# Nanobody substitutions against a bacterial plasmid stabilization protein

Target, a bacterial plasmid stabilization protein: MNFILSDEARDDLIDIQDYIALDSPRQAERVIDDIFTVFDKLAANPMIGHVREDLTSRPVRFFSVHSYLIIYNATSRPLSIVRILSGYRDIAVLLE

Starting nanobody (both chains are numbered sequentially): EVQLVESGGGLVQAGGSLRLSCVASGIITNKNVLAWYRQPPGNERDWVATIFLSVKSYADSVKGRFTVSRDNAKNTLYLQMNSLEPEDTATYYCWDQQRKIWGQGTLVTVSS

Structure prediction before any mutation:
């Protein structure tokens, strides 16, 4: 069971880890572990996320974990993790 | 130009242990996506383990027996292999995803 992180998704994870670790390195580890558990879940069952045509015309699906939104290509093999973004950021602009 | 060099491979009896090292000629941090792969004789290169940030991930076939770790001060990635089985016989490679470079490999042979 495999997935690939885009360069942007890798950078998103670094930013998430660094942000949370300012307050709690242990909480940063927990949140990152939870996100990776979801990556494994999505790789095993790619269609469990949902489409947001209101946000993007790209062929991606969305799945939430904590306050973050995982954006991934469900038809790629290995599964491609495109971005991991916090809540109500301007996702449409970031996905252009 | 960064290079990766694996070492620590060799011949070992089933049930034994080995520790592989992968030394980078450049800086390695927790922000690098670093992995071990292996290529059994006559087969495709298979994913073994990845370390990135705080996360260590393993192929099902090695979970509980292999441990990936990193020493940033030495720019070195490790693979501790315990309870080795003949099916673990392969050339082991390290991989740096950001730099898109492979090491040249170290051969592990597990005899029964």
């Amino acid at each position: 069971m495999n997935f690939i992180l885009s360069d942007e998704a890798r950078d998103d994870l670094i930013d998430i880890q660094d942000y949370i670790a300012l307050d709690s390195p242990r909480q940063a580890e927990r949140v990152i572990d939870d996100i990776f558990t979801v990556f494994d879940k999505l790789a095993a069952n790619p269609m469990i996320g949902h489409v947001r045509e209101d946000l993007t015309s790209r062929p991606v699906r969305f799945f939430s974990v904590h306050s973050y939104l995982i954006i991934y290509n469900a038809t790629s093999r290995p599964l491609s993790i495109v971005r991991i973004l916090s809540g109500y950021r301007d996702i449409a602009v970031l996905l252009e | 130009e960064v290079q990766l060099v694996e070492s620590g491979g060799g011949l070992v009896q089933a049930g034994g242990s080995l520790r592989l090292s992968c030394v980078a000629s450049g800086i390695i941090t927790n922000k690098n996506v670093l992995a071990w792969y292996r290529q059994p004789p006559g087969n495709e290169r298979d994913w073994v383990a990845t370390i990135f940030l705080s996360v260590k991930s393993y192929a099902d076939s090695v979970k509980g027996r292999f441990t990936v770790s990193r020493d940033n001060a030495k720019n070195t990635l490790y693979l501790q292999m315990n309870s080795l089985e003949p099916e673990d016989t392969a050339t082991y490679y390290c991989w740096d995803q950001q730099r898109k470079i492979w090491g040249q490999g170290t051969l592990v042979t597990v005899s029964s």

All structures and binding effects here are computed and await experimental testing.

## L53S + Q97S

The starting nanobody is the first reference. Its L53, in CDR2, packs against target L13, Q17 and I32, while its Q97, in CDR3, hydrogen-bonds to the target's L5 backbone. What do two serines do?

Result: Predicted binding is sharply reduced, and no reliable pose emerges. Serine may be too short for either role.

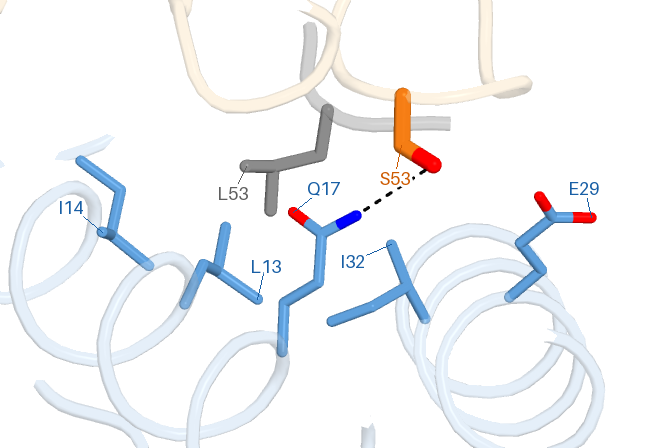
L53S near target L13, Q17 and I32, with the old side chain gray, the new one orange and target residues blue. Dashes in these pictures mark polar contacts in a single prediction; the description keeps to bonds found in a majority of the models.

## V55L

Binder V55, in CDR2, touches target I32 and F36. How does leucine compare?

Result: Predicted binding is essentially unchanged, so valine stays. Leucine contacts only F36. Binder S54 gains a hydrogen bond to target D33 while binder Q97 loses its own, possibly an even trade.

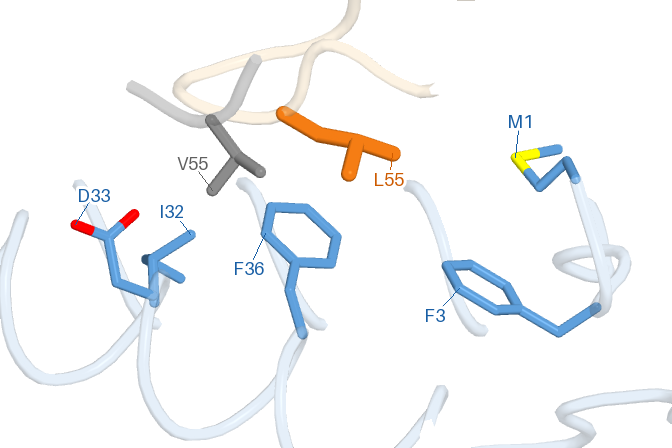
V55L beside target I32, D33 and F36.

## K31R + S57K

In the binder, K31 of CDR1 touches target I14 and forms a salt bridge with D18, while S57 of CDR2 has no stable contact. What follows from arginine and lysine here?

Result: The mutant outperforms the reference in silico and replaces it. R31 keeps both contacts and adds a backbone hydrogen bond to target R10. K57 reaches target M1 and F36 and pairs with D40. The extra salt bridge plausibly helps, though neither substitution is tested alone.

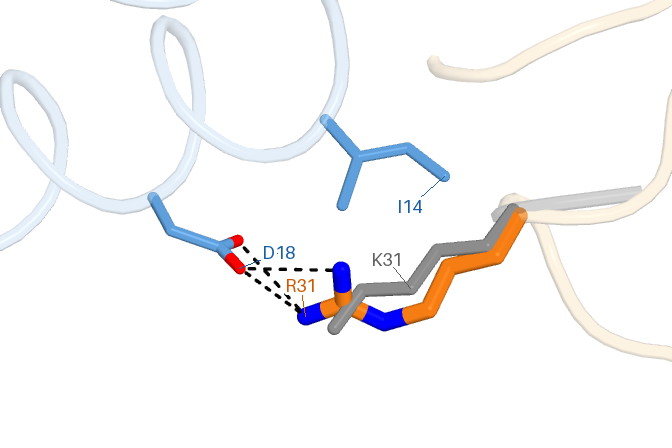
K31R beside target I14 and D18.

## F52T + Q97V

Binder F52, in CDR2, lies against target L5, R10, L13, I14 and F36, and binder Q97 bonds to the L5 backbone. How do two β-branched residues fare?

Result: A large predicted loss follows, with no dependable binding mode. Threonine probably cannot cover the ring's hydrophobic patch, and valine's side chain cannot hydrogen-bond.

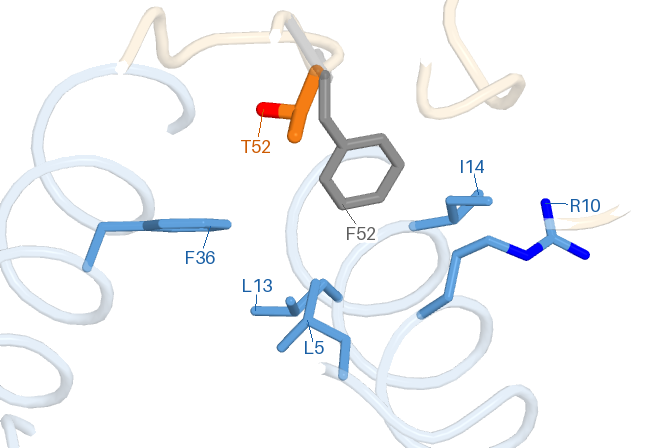
F52T laid onto the earlier design's pose, among target L5, R10, L13, I14 and F36.

## R31L + L53I

Binder R31 contacts target R10, I14 and D18, and binder L53 meets L13, Q17 and I32. What is the effect of removing a charge and moving a branch point?

Result: The mutant scores far below the reference, and its placement is uncertain. Leucine cannot form the D18 salt bridge, and isoleucine may fit differently.

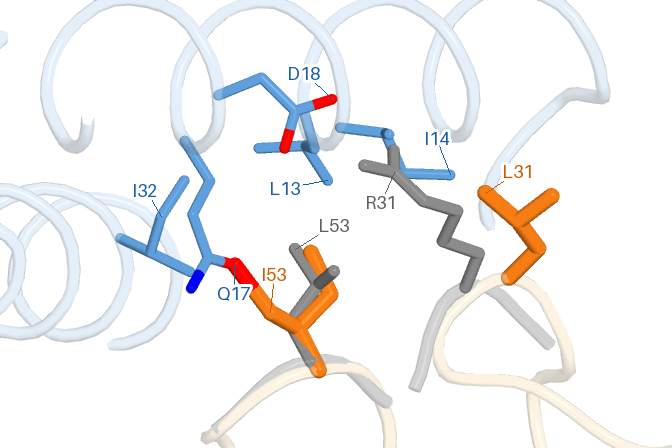
R31L + L53I near target L13, I14, Q17, D18 and I32.

## F52W

Binder F52 sits among target L5, R10, L13, I14 and F36. What about a larger ring?

Result: Tryptophan is predicted to impair binding severely, leaving no credible pose. This lone substitution suggests that the site has little room to spare.

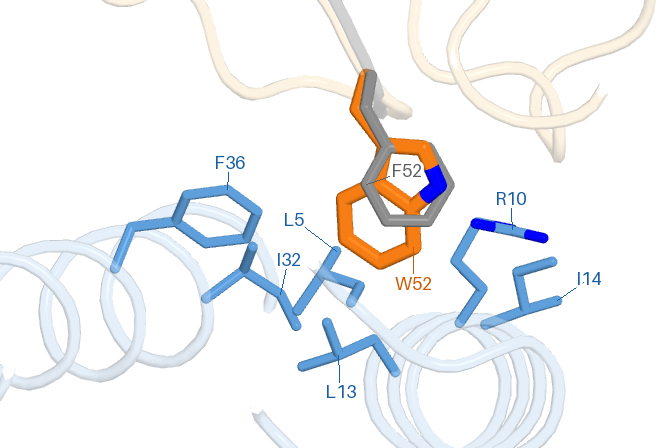
F52W among target L5, R10, L13, I14, I32 and F36.

## Q98N

Binder Q98, in CDR3, rests against target R10. What does shortening it by one carbon do?

Result: Predicted binding is improved, and N98 joins the reference. It still touches R10, and binder K100 gains a salt bridge with target D7. The shorter amide may let the loop settle into that pairing.

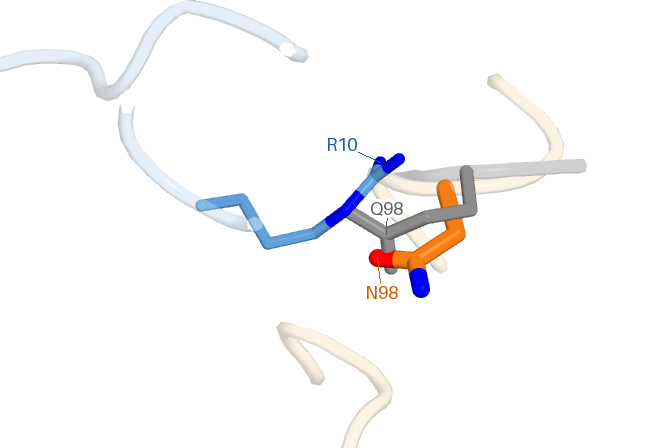
Q98N beside target R10.

## R31K + L53I

Binder R31 now contacts target I14 and D18, and binder L53 touches L13, Q17 and I32. How does restoring lysine combine with isoleucine?

Result: The pair underperforms badly in silico. K31 loses D18, I53 loses I32, and the bridge from binder K100 to target D7 disappears. Lysine reached D18 in the starting design, so isoleucine may be shifting the fit.

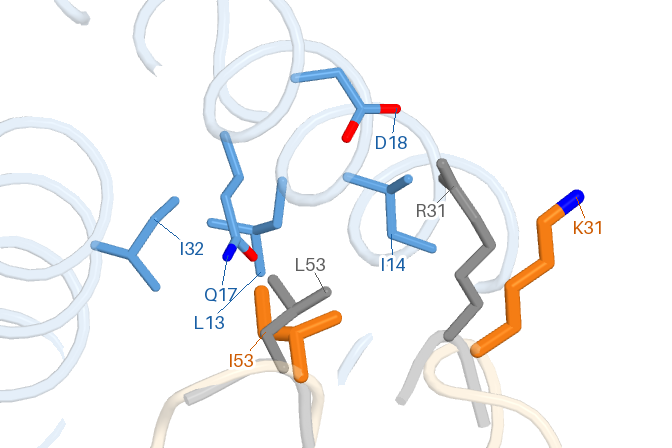
R31K + L53I near target L13, I14, Q17, D18 and I32.

## V55S

Binder V55 leans on target F36 in the current reference. What happens with a small polar residue?

Result: Serine brings a large predicted loss. It still touches F36, and binder S54 gains a hydrogen bond to target D33, while binder K57 leaves target M1. Since leucine was tolerated, this position probably needs a hydrophobic side chain.

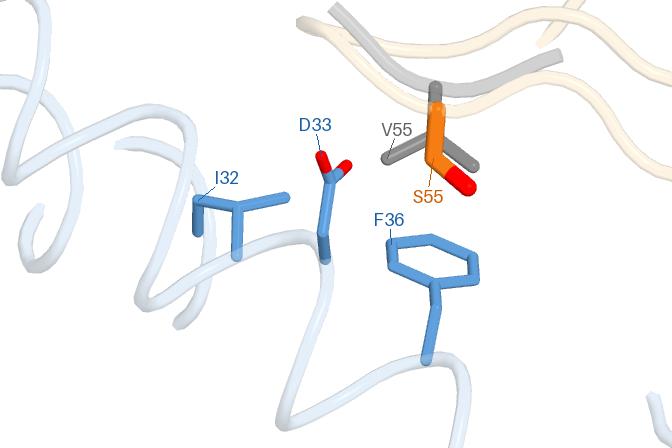
V55S beside target I32, D33 and F36.

## T50S + F52Y

In the binder's CDR2, T50 touches target M1, and F52 covers the patch around target L13 and F36. What comes of removing a methyl and adding a hydroxyl?

Result: Predicted binding falls steeply, and the complex cannot be modelled with confidence. Burying tyrosine's hydroxyl may be costly, although T50S could contribute.

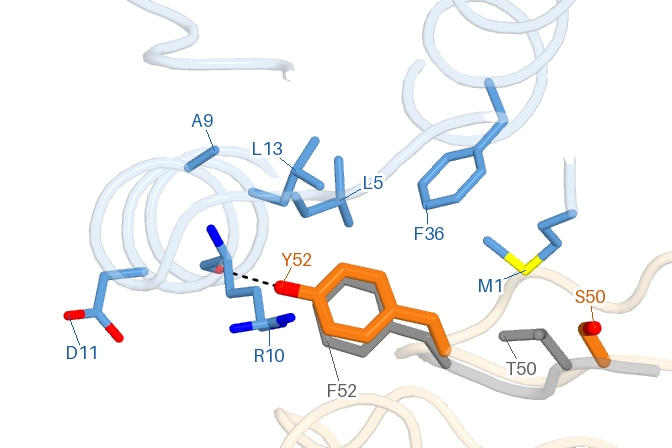
T50S + F52Y near target M1, L5, R10, L13 and F36.

## F52Y + S54R

Binder F52 occupies that same patch, and nearby S54 touches target E29. How does tyrosine fare alongside arginine?

Result: This mutant scores well below the reference and lacks a trustworthy pose. Arginine could in principle pair with E29, but its effect is inseparable from that of tyrosine, which both mutants with Y52 make suspect.

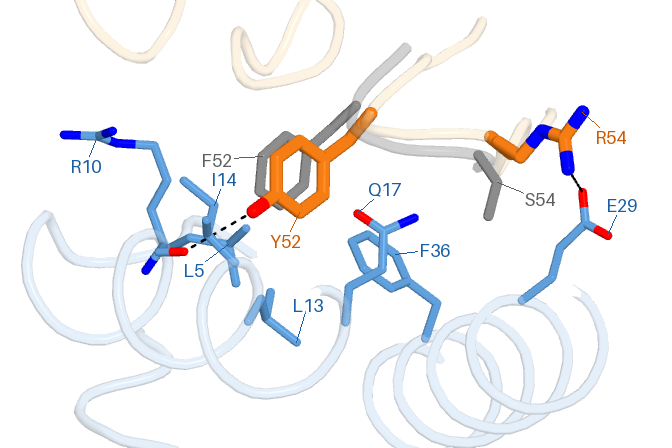
F52Y + S54R near target L13, I14, E29 and F36.

## L53F + S54A

Binder L53 contacts target L13, Q17 and I32, and binder S54 meets E29. What if one grows and the other shrinks?

Result: Together they are predicted to impair binding greatly. F53 lies on target I14 and Q17, away from L13 and I32, while A54 only grazes E29. Binder R31 switches from target D18 to D11, suggesting that the bulkier ring displaces the interface.

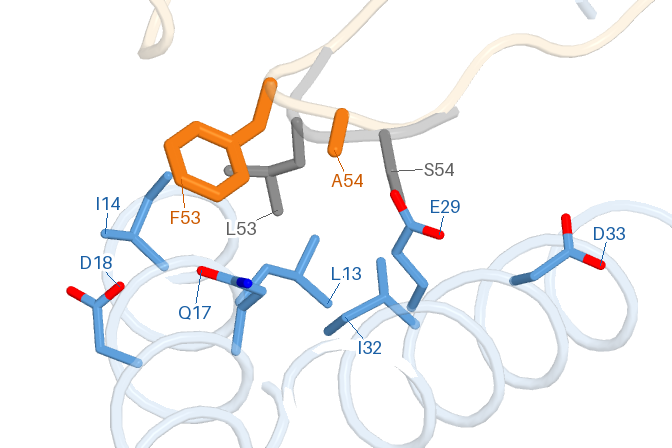
L53F + S54A near target L13, I14, Q17, E29 and I32.

## R31S + K100R

Binder R31 and K100 form salt bridges with target D18 and D7, respectively. How do serine and arginine compare?

Result: Predicted binding is greatly reduced. S31 retains only target I14, and R100 merely brushes target I4. Losing both bridges is a likely cause, and the second loss shows that keeping a charge need not preserve its pairing.

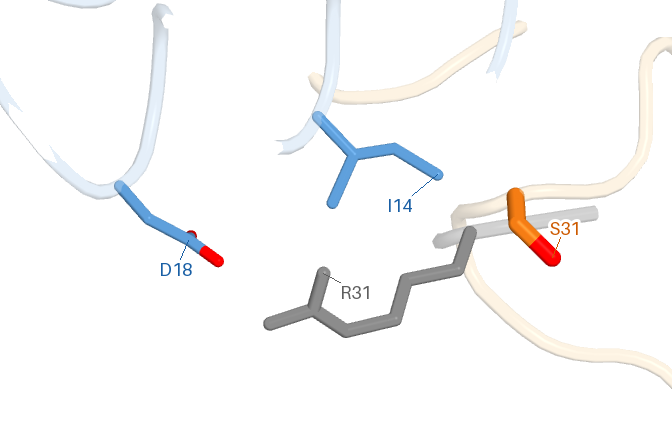
R31S beside target I14 and D18.

## F52V + N98G

Binder F52 spans the patch from target L5 to F36, and binder N98 touches R10. What do smaller residues do at both sites?

Result: The mutant falls far behind the reference in silico. V52 keeps only F36, and G98 hardly reaches R10. Hydrophobicity without the ring's breadth seems insufficient, though glycine may also loosen CDR3.

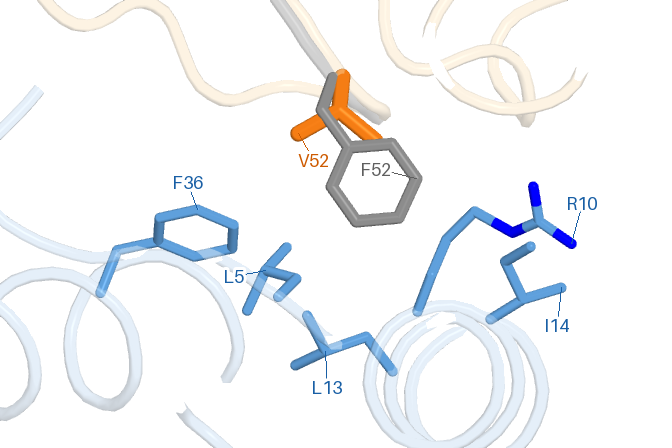
F52V among target L5, R10, L13, I14 and F36.

## N30D + L53I

Binder N30, in CDR1, skims target Q17, while binder L53 packs against L13, Q17 and I32. What is the effect of aspartate with isoleucine?

Result: The predicted loss is large. D30 makes no lasting contact, yet I53 keeps leucine's partners and adds I14, so local packing does not explain it. Binder R31 trades target D18 for D11, and binder K57 leaves target M1 and F36. All three mutants with I53 score poorly, but none isolates it.

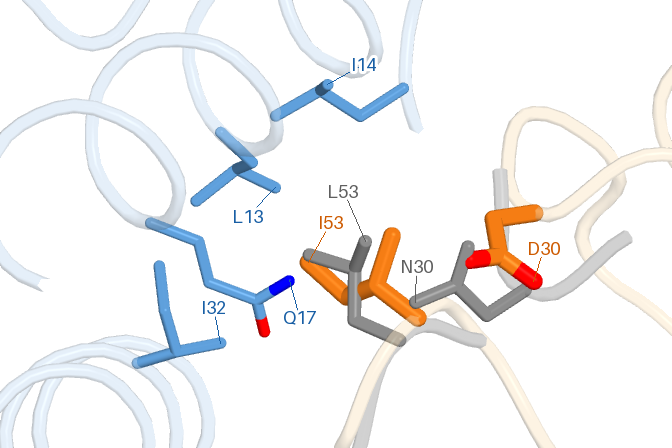
N30D + L53I near target L13, I14, Q17 and I32.

## V33I + T50L

Binder V33, in CDR1, touches target R10, and binder T50 touches M1. What do larger aliphatic residues do?

Result: A predicted gain makes this the new reference. I33 adds target L5 while keeping R10, and L50 stays on M1. Binder K57 moves from target M1 and F36 to F3. Fuller hydrophobic packing may be responsible, with the credit undivided between the two substitutions.

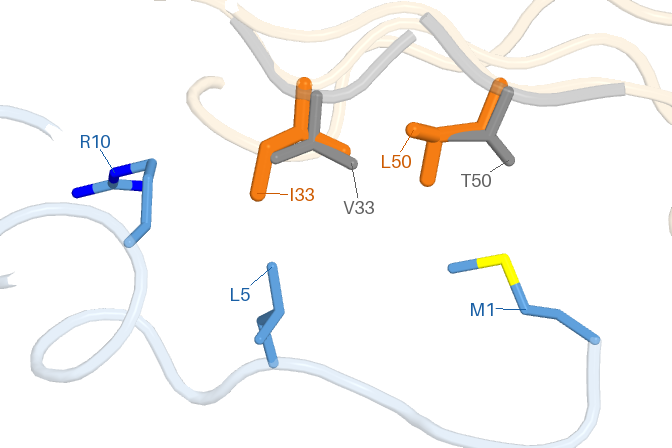
V33I + T50L beside target M1, L5 and R10.

## The final design

The best design carries K31R + V33I + T50L + S57K + Q98N. It scores far above the starting nanobody, and its interface is modelled with confidence.

Final sequence: EVQLVESGGGLVQAGGSLRLSCVASGIITNRNILAWYRQPPGNERDWVALIFLSVKKYADSVKGRFTVSRDNAKNTLYLQMNSLEPEDTATYYCWDQNRKIWGQGTLVTVSS

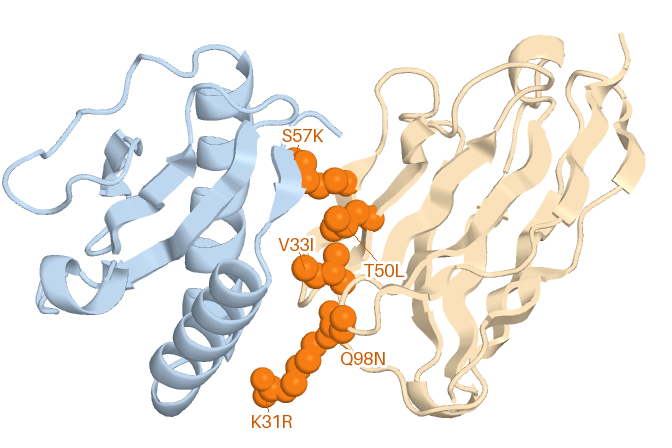
The final complex, with the target pale blue, the binder pale orange and side chains that differ from the start as orange spheres.

## What this target wants from a binder

The predictions favor a closely fitted hydrophobic center in CDR2: phenylalanine at binder position 52 against target R10, L13, I14 and F36, leucine at 53 against L13, Q17 and I32, and valine or leucine at 55 against F36. Binder I33 and L50 extend this packing to target L5 and M1, with framework W47 also touching M1.

Around that center, the favored design pairs binder R31, K57 and K100 with target D18, D40 and D7, respectively. Binder Q97 hydrogen-bonds to the target's L5 backbone, and asparagine is preferred to glutamine at binder position 98, beside target R10.

The predictions argue most directly against tryptophan at binder position 52 and serine at 55. Every other replacement of F52 or L53, and each removal of the charge at 31, also accompanies a large predicted loss, though always alongside a second substitution.